The binder, an antibody Fv, covers a surface of β-strands, adjoining loops and a bit of helix on an MPN domain-containing protein from Sphingobium. All structures and binding effects here are model predictions, not experimental findings.

Target: MPFQANCELGAVDLYDAQGLLIERITLIGDHHSLAIDLAHLVPRLLACPCRTVILHHSHPSGRAEPSEADIAATRAVAGLLRLFGMQLHDHVIVGAQARFSFRGEGLI

Starting binder: VH: QVQLVESGGGLIQPGGSLRLSCAVSGFTVSYYDMTWVRQAPGKGLEWVSVILLFGETYYADSVVGRFTISRDNSKNTLYLQMNSLRAEDTAVYYCASDSPFPGSFFGLAYWGQGTLVTVSS VL: DIQMTQSPSTLSASVGDRVTITCRASQSISNYLAWYQQKPGKAPKLLIYDASSLQSGVPSRFSGSGSGTEFTLTISSLQPDDFATYYCQQYYSPDSLTFGQGTKVDIK

The predicted pose of the binder on its target:
Amino acid sequence: MPFQANCELGAVDLYDAQGLLIERITLIGDHHSLAIDLAHLVPRLLACPCRTVILHHSHPSGRAEPSEADIAATRAVAGLLRLFGMQLHDHVIVGAQARFSFRGEGLI
Amino acid sequence: QVQLVESGGGLIQPGGSLRLSCAVSGFTVSYYDMTWVRQAPGKGLEWVSVILLFGETYYADSVVGRFTISRDNSKNTLYLQMNSLRAEDTAVYYCASDSPFPGSFFGLAYWGQGTLVTVSS
Amino acid sequence: DIQMTQSPSTLSASVGDRVTITCRASQSISNYLAWYQQKPGKAPKLLIYDASSLQSGVPSRFSGSGSGTEFTLTISSLQPDDFATYYCQQYYSPDSLTFGQGTKVDIK
């Protein structure tokens, strides 16, 4: 199924210890939340000399407040990254009218 | 070694059209938010348009319906198509980007030198 | 649209002075605010991002503070290189990335 305009879009940005972007993994969510496919993420993490991760997430509604599912998914990704010795630096949500930084708002 | 280079400015009559280009080197244009900002002679900075990393576009009220921001990933180039130009569109036009390096998001870390658009009869 | 109002519009100062420039937003923008310096004939230069974070390569005499609706740029000891025009910009709302009108810092 090709991308639809009102689906959530996401990206996982992987950075090395020097701050260089090594890889962007593009994610496409459904209408209720952005799902993180751990089975597809883990092999990329094992192959990557990265240390720092930023999640990007768009909301079709235009609002940027995280859903409970967004918070739960973010915490799950943060926990996974710690197992690999990595850090989730931030999760940024972008809508038309607002941006939301998990780190800036104290949620991580 | 990030570099943004604008081109395509010039003198045009009211009602005319121009396309501005911003050649990008040092990062991939589609990975970051890309912005056009203009400055009329002797005036302050005015945001014109943005294209977000996922492709959403937004425009200032003064240009919506007349200007179109776009990018061409094969040429690593940002564009601003300007139609129905008016005297008040006379300005230096800058392209700018947030930082392509780690951080949540920054203000506009990289700027071109600008290209002058003059709309006059 | 979020309106950004700077004060003062102009100020005169001497080398060594402490200079303070204020920016007010018409609604809360959290900490999603940048400060720029611009000299005649040049592109703007980013000084401060996320209200208080110093951009790489910017001298430590520059600092930013504030959140919500009121923000301040401070130059602790003005240097000859600092005579310029300063702009704030909000990036909280992607559909209106508005700038303040600018503050010109002139030699006294």

Binder residues carry H: or L: for the heavy or light chain, and target residues have no prefix. Numbering is sequential along each chain. The starting binder is the first lead.

Problem. Say whether H:F54Y with L:Y92R hurts or helps binding. H:Phe54 rests against Leu9, Gly10, Ala11, His56 and Ser58; L:Tyr92 touches Ala98 and shares a backbone hydrogen bond with Arg99.

Solution. It hurts predicted binding greatly. No reliable pose emerges, and neither mutation can be blamed separately.

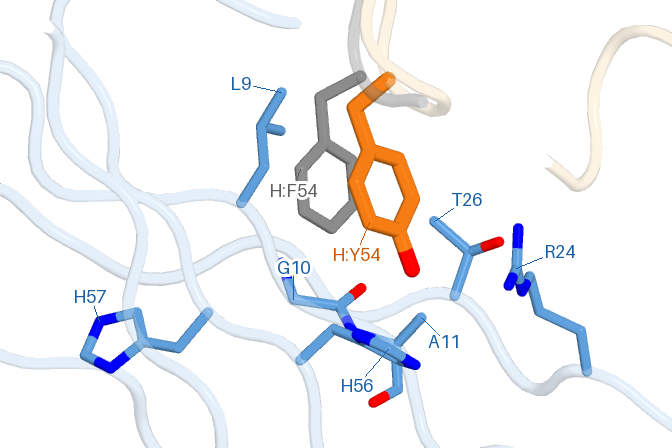
H:F54Y overlaid on the earlier pose near Leu9 and His56, with the old side chain gray, the new one orange and target residues blue. Each close-up shows one of several predicted models, with close polar atoms joined by dashes; the text counts only contacts that most of the models share.

Problem. Does H:F54A alone, removing that ring from Leu9 and His56, impair binding?

Solution. Yes, predicted binding is severely impaired, and the pose is uncertain. A methyl group probably fills too little of this site.

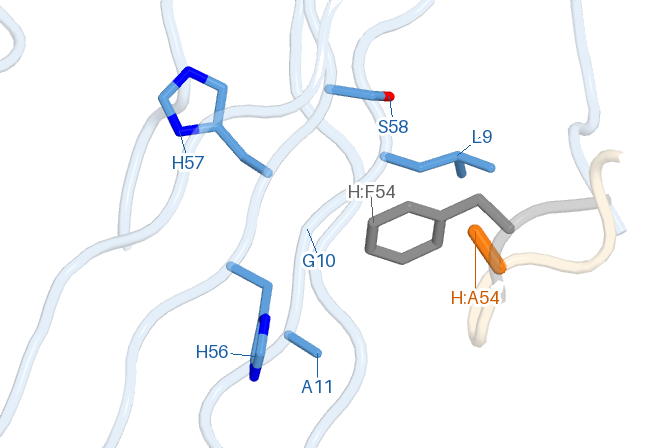
H:F54A beside Leu9, His56 and Ser58.

Problem. Does H:L52V with L:P94L leave binding unchanged? H:Leu52 grazes Val94 and Arg99, while L:Pro94 lies along Gly95 through Arg99.

Solution. No, predicted binding falls sharply, without a dependable pose. Proline may shape this light-chain loop, though its effect is not isolated.

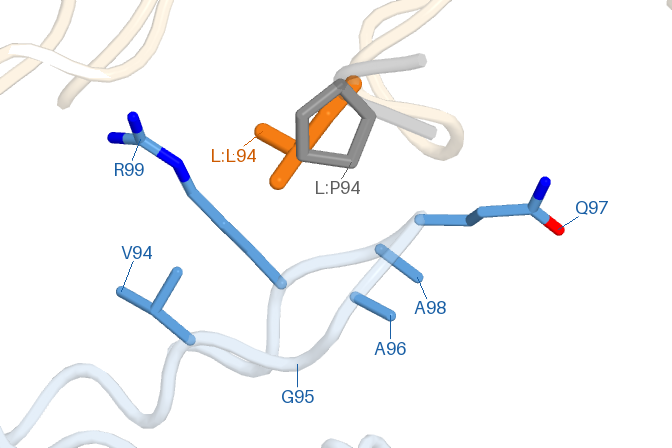
L:P94L beside Val94 through Arg99.

Problem. Say whether H:F54L with H:G103E hurts or helps. H:Phe54 occupies the Leu9–His56 patch, and H:Gly103 skims Ile54 and His89.

Solution. It helps predicted binding, and this variant becomes the current lead. H:Leu54 keeps most of the patch, trading Ala11 for His57, while H:Glu103 finds no lasting partner. Leucine may fit better, but either mutation could be responsible.

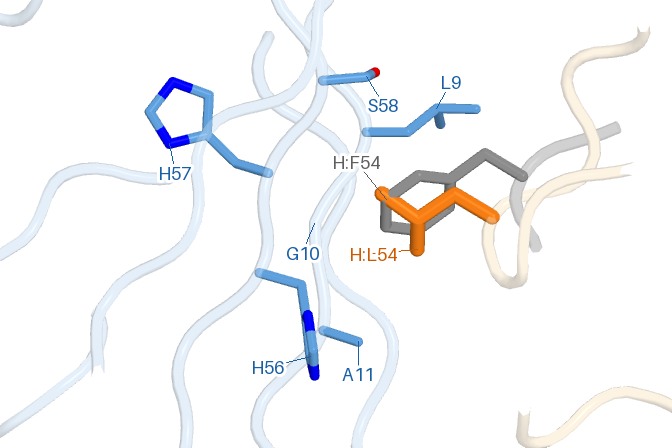
H:F54L beside Leu9, His56 and His57.

Problem. Do H:F105L, H:F106D and L:P94D impair binding? Both phenylalanines touch Val92, and L:Pro94 meets Val94, Gly95, Ala98 and Arg99.

Solution. Yes, predicted binding suffers badly, with no trustworthy pose. Burying two carboxylates where nonpolar side chains sat is plausibly costly.

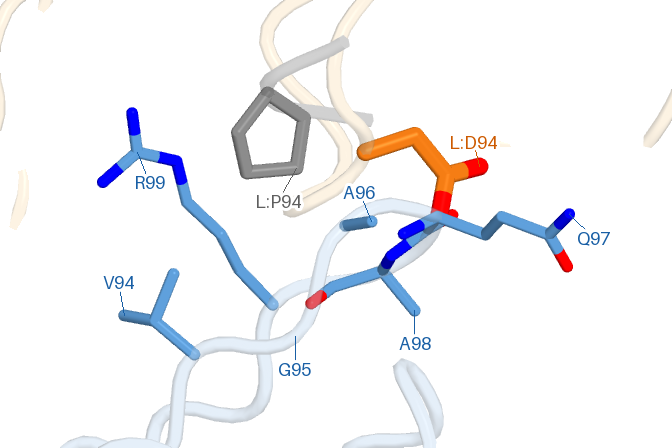
L:P94D overlaid on the earlier pose near Val94 and Arg99.

Problem. Do H:Y58N, L:Y32W and L:S93Y leave binding unchanged? H:Tyr58 touches Ala96, L:Tyr32 hydrogen-bonds to Glu105 and the Ser101 backbone, and L:Ser93 to the Gln97 backbone.

Solution. No, predicted binding drops steeply, and the binder cannot be placed reliably. The bulkier light-chain residues may disrupt those hydrogen bonds.

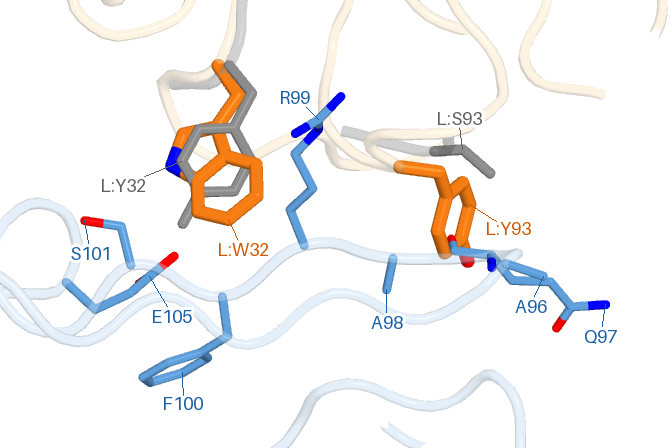
L:Y32W and L:S93Y overlaid on the earlier pose near Gln97, Ser101 and Glu105.

Problem. Say whether L:Y92L, replacing the ring against Ala98, hurts or helps.

Solution. It hurts greatly in the prediction, leaving no convincing pose. A flat ring may support the backbone pairing with Arg99 better than a branched side chain does.

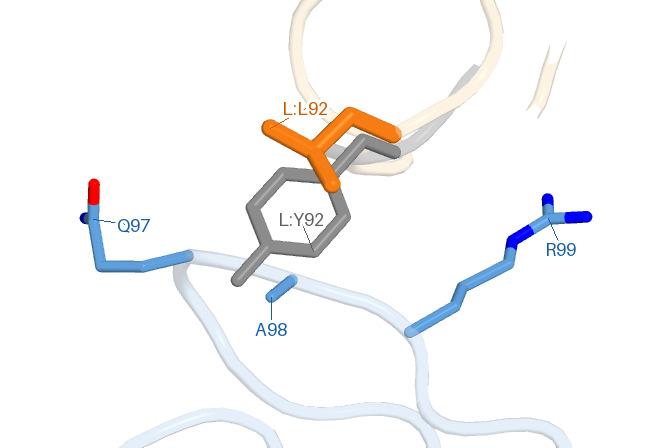
L:Y92L beside Ala98 and Arg99.

Problem. Does H:F105R impair binding? H:Phe105 leans on Val92 and Ser101.

Solution. No, it improves predicted binding and joins the current lead. H:Arg105 forms a salt bridge with Asp90, suggesting that this position benefits from a polar partnership.

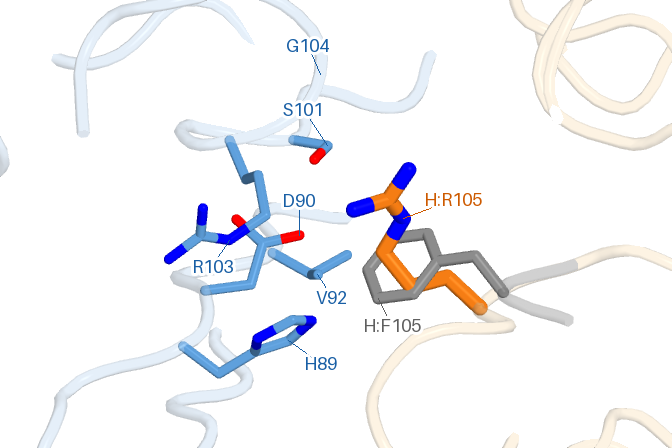
H:F105R beside Asp90, Val92 and Ser101.

Problem. Do H:Y31S, H:F106I and L:D95T leave binding unchanged? H:Tyr31 covers Leu21 and Arg24, H:Phe106 meets Val92 and Arg99, and L:Asp95 pairs backbones with Ala96.

Solution. No, predicted binding goes far down. All three positions keep faint contact at most, and the Asp90 salt bridge disappears. Losing two rings probably loosens the interface.

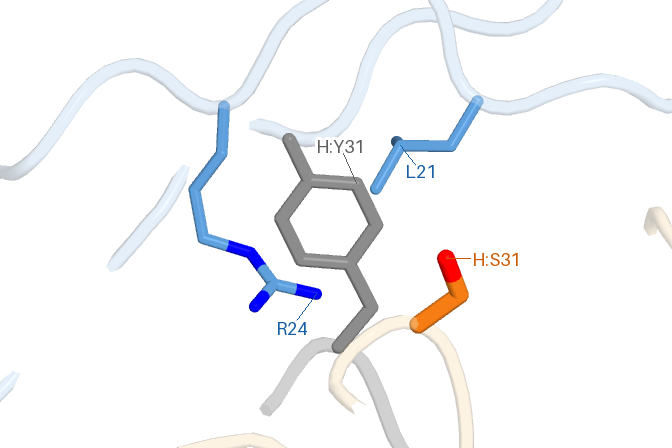
H:Y31S beside Leu21 and Arg24.

Problem. Say whether L:S93P with L:L97D hurts or helps. L:Ser93 hydrogen-bonds to the Gln97 backbone, and L:Leu97 brushes Arg99.

Solution. It hurts predicted binding severely. L:Pro93 loses that bond, L:Asp97 has no stable contact, and several heavy-chain contacts vanish. Proline cannot donate a hydrogen bond, and either mutation might distort the loop.

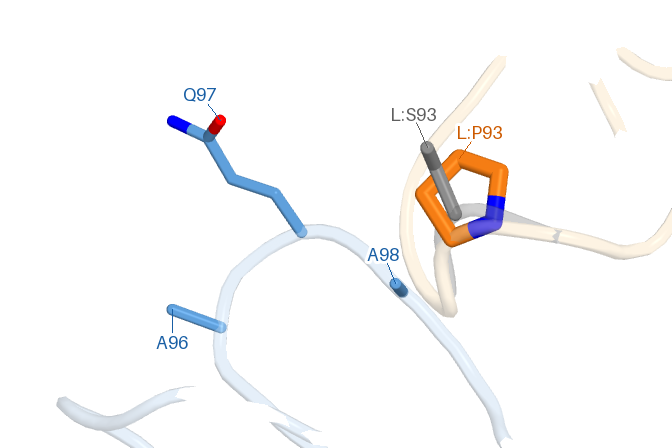
L:S93P beside Ala96, Gln97 and Ala98.

Problem. Do H:Y32L, L:D50S and L:Y92F impair binding? H:Tyr32 touches Leu21, L:Asp50 has no regular partner, and L:Tyr92 sits against Ala98.

Solution. No, predicted binding improves, and all three enter the current lead. L:Phe92 preserves the Ala98 contact and Arg99 backbone bond, so the hydroxyl appears dispensable. H:Leu32 and L:Ser50 make no persistent contact. H:Phe106 gains Ser101, while H:Arg105 loses its salt bridge. These contacts do not clearly explain the gain.

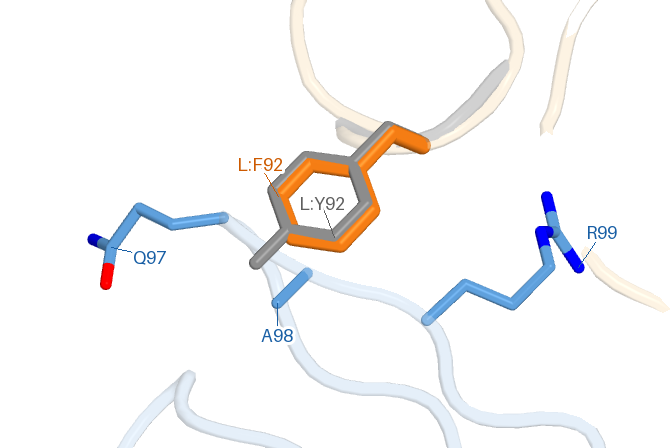
L:Y92F beside Ala98 and Arg99.

Problem. Do H:Y31N, H:L53I and L:Y91S leave binding unchanged? H:Tyr31 contacts Leu21 and Arg24, H:Leu53 contacts Arg24 and His56, and the L:Tyr91 backbone bonds to Arg99.

Solution. Yes, predicted binding is about the same, and the current lead stays. H:Asn31 and L:Ser91 retain backbone bonds to Arg24 and Arg99, respectively, and H:Ile53 keeps both partners. That may explain the tolerance, although H:Leu54 loses His56 through Ser58.

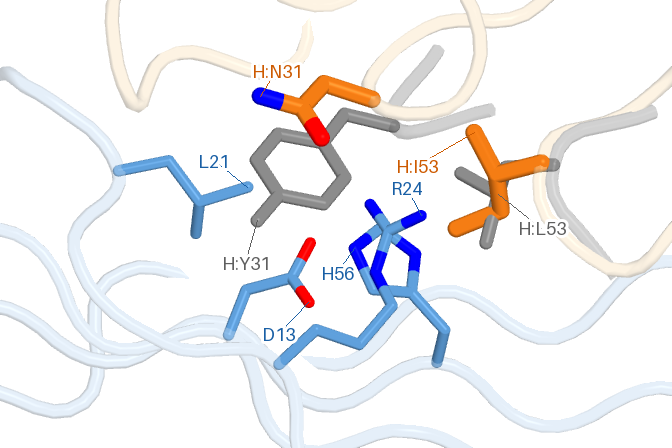
H:Y31N and H:L53I beside Leu21, Arg24 and His56.

Problem. Say whether combining H:Y31I, H:P100Y and H:R105L hurts or helps. H:Tyr31 bonds through its backbone to Arg24, H:Pro100 grazes Tyr15 and Gly19, and H:Arg105 now hydrogen-bonds to Tyr15, near the like-charged Arg24.

Solution. It hurts predicted binding. H:Leu105 settles against Ile54, His89 and Asp90, but both hydrogen bonds are gone, and the new packing apparently fails to compensate.

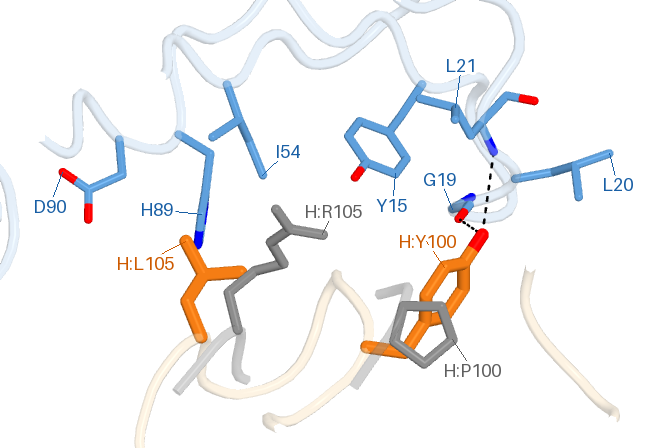
H:R105L and H:P100Y beside Tyr15, Gly19 and Asp90.

Problem. Does H:P100F with L:F92V impair binding? H:Pro100 only skims Tyr15 and Gly19, while L:Phe92 covers Ala98.

Solution. Yes, predicted binding is heavily impaired, with no reliable pose. The resemblance to L:Y92L points to the lost ring, though H:P100F may contribute.

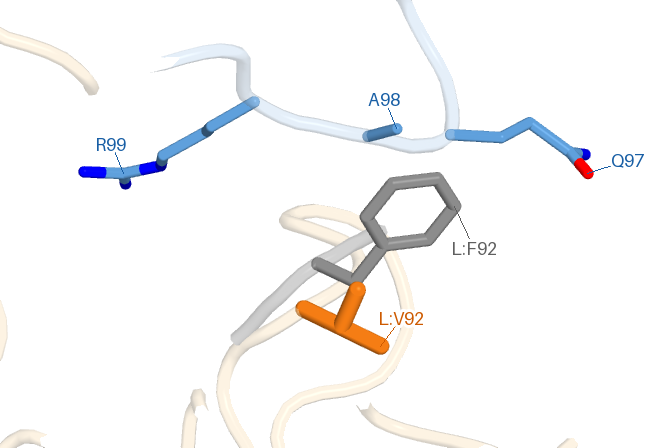
L:F92V beside Ala98 and Arg99.

Problem. Do H:S30N, L:Y91D and L:F92G leave binding unchanged? The H:Ser30 backbone bonds to Arg24, and both light-chain residues use theirs to hold Arg99.

Solution. No, predicted binding goes down. All three bonds survive, but L:Gly92 has no side chain to lay on Ala98, which may account for part of the loss.

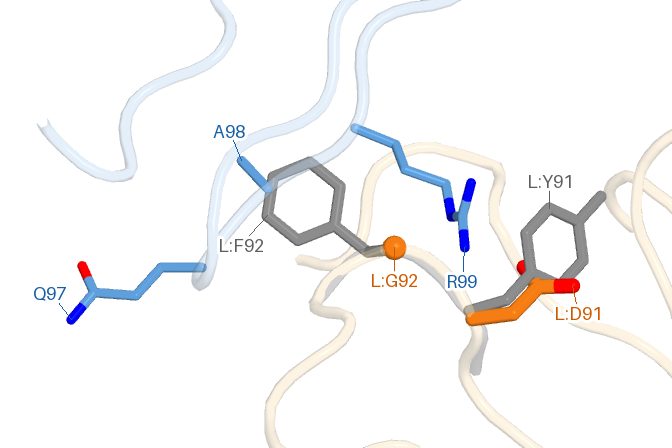
L:F92G and L:Y91D beside Ala98 and Arg99.

Problem. Say whether L:D95N hurts or helps. L:Asp95 touches Ala96 and pairs with its backbone.

Solution. Neither: predicted binding is similar, so the current lead stands. L:Asn95 keeps these contacts and adds a hydrogen bond to the Ala96 backbone. The negative charge seems unnecessary.

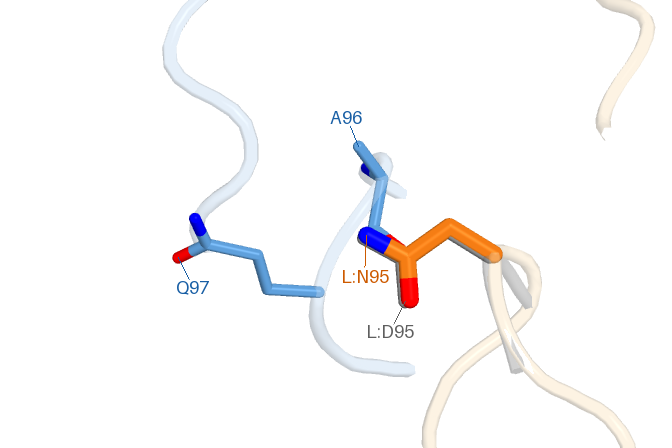
L:D95N beside Ala96 and Gln97.

Problem. Does H:R105F, restoring phenylalanine where arginine bonds to Tyr15, impair binding?

Solution. Yes, predicted binding is impaired, even though H:Phe105 reaches Ile54, His56, His89, Asp90 and Val92. Polar bonding again seems more valuable here than broad packing.

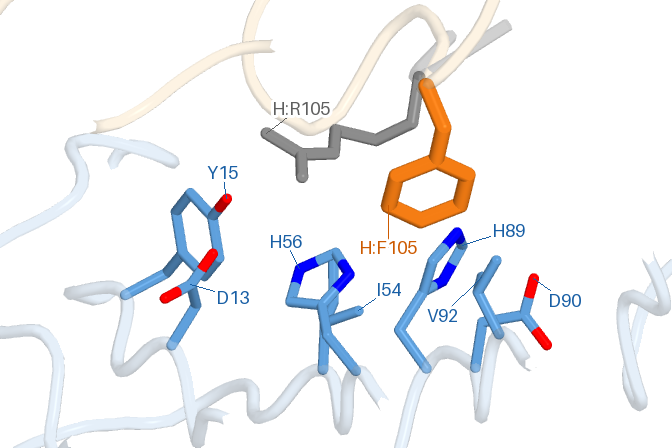
H:R105F beside Tyr15, Ile54 and Asp90.

Problem. Does H:L53E leave binding unchanged? H:Leu53 rests on Arg24 and His56.

Solution. No, predicted binding declines. H:Glu53 gains a salt bridge to Arg24 and a hydrogen bond to His56, but lies close to Asp13. Repulsion and the cost of shedding water may outweigh the new bonds.

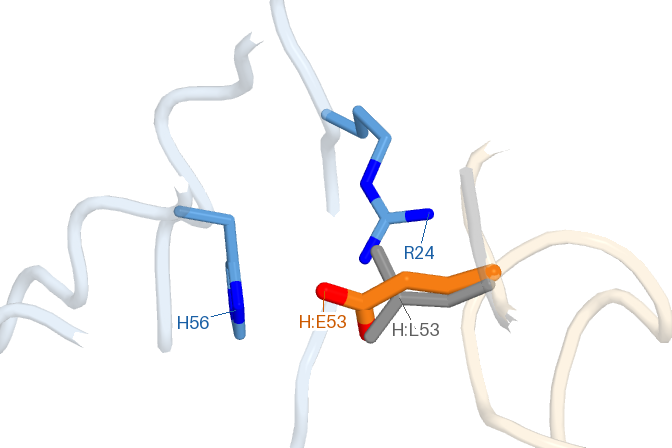
H:L53E beside Arg24 and His56.

The best design overall carries H:Y32L, H:F54L, H:G103E, H:F105R, L:D50S and L:Y92F. It is predicted to bind far better than the starting binder, with a confidently modelled interface.

Final binder: VH: QVQLVESGGGLIQPGGSLRLSCAVSGFTVSYLDMTWVRQAPGKGLEWVSVILLLGETYYADSVVGRFTISRDNSKNTLYLQMNSLRAEDTAVYYCASDSPFPESRFGLAYWGQGTLVTVSS VL: DIQMTQSPSTLSASVGDRVTITCRASQSISNYLAWYQQKPGKAPKLLIYSASSLQSGVPSRFSGSGSGTEFTLTISSLQPDDFATYYCQQYFSPDSLTFGQGTKVDIK

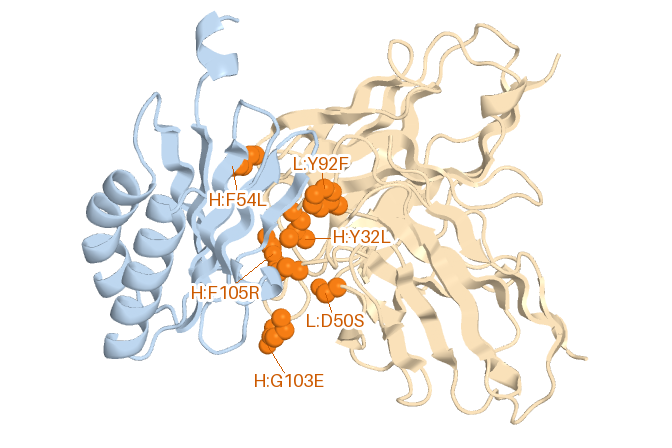
The final complex, with the target pale blue, the binder pale orange and the mutated side chains as orange spheres.

For this target, the predictions favor a light chain that follows Val94 through Arg99 with backbone hydrogen bonds and an aromatic ring at L:92. They also support keeping L:Tyr32 and L:Ser93 for hydrogen bonding, and L:Pro94 and H:Phe106 for packing, although these are changed only alongside other mutations.

On the heavy chain, they favor a substantial hydrophobic residue such as leucine at H:54, an aliphatic one at H:53, and arginine over phenylalanine at H:105. Positions H:31, L:91 and L:95, which bond through their backbones, tolerate some substitutions. The changes to avoid are shrinking H:54 to alanine, removing the ring at L:92, and placing an acid at H:53 beside Asp13.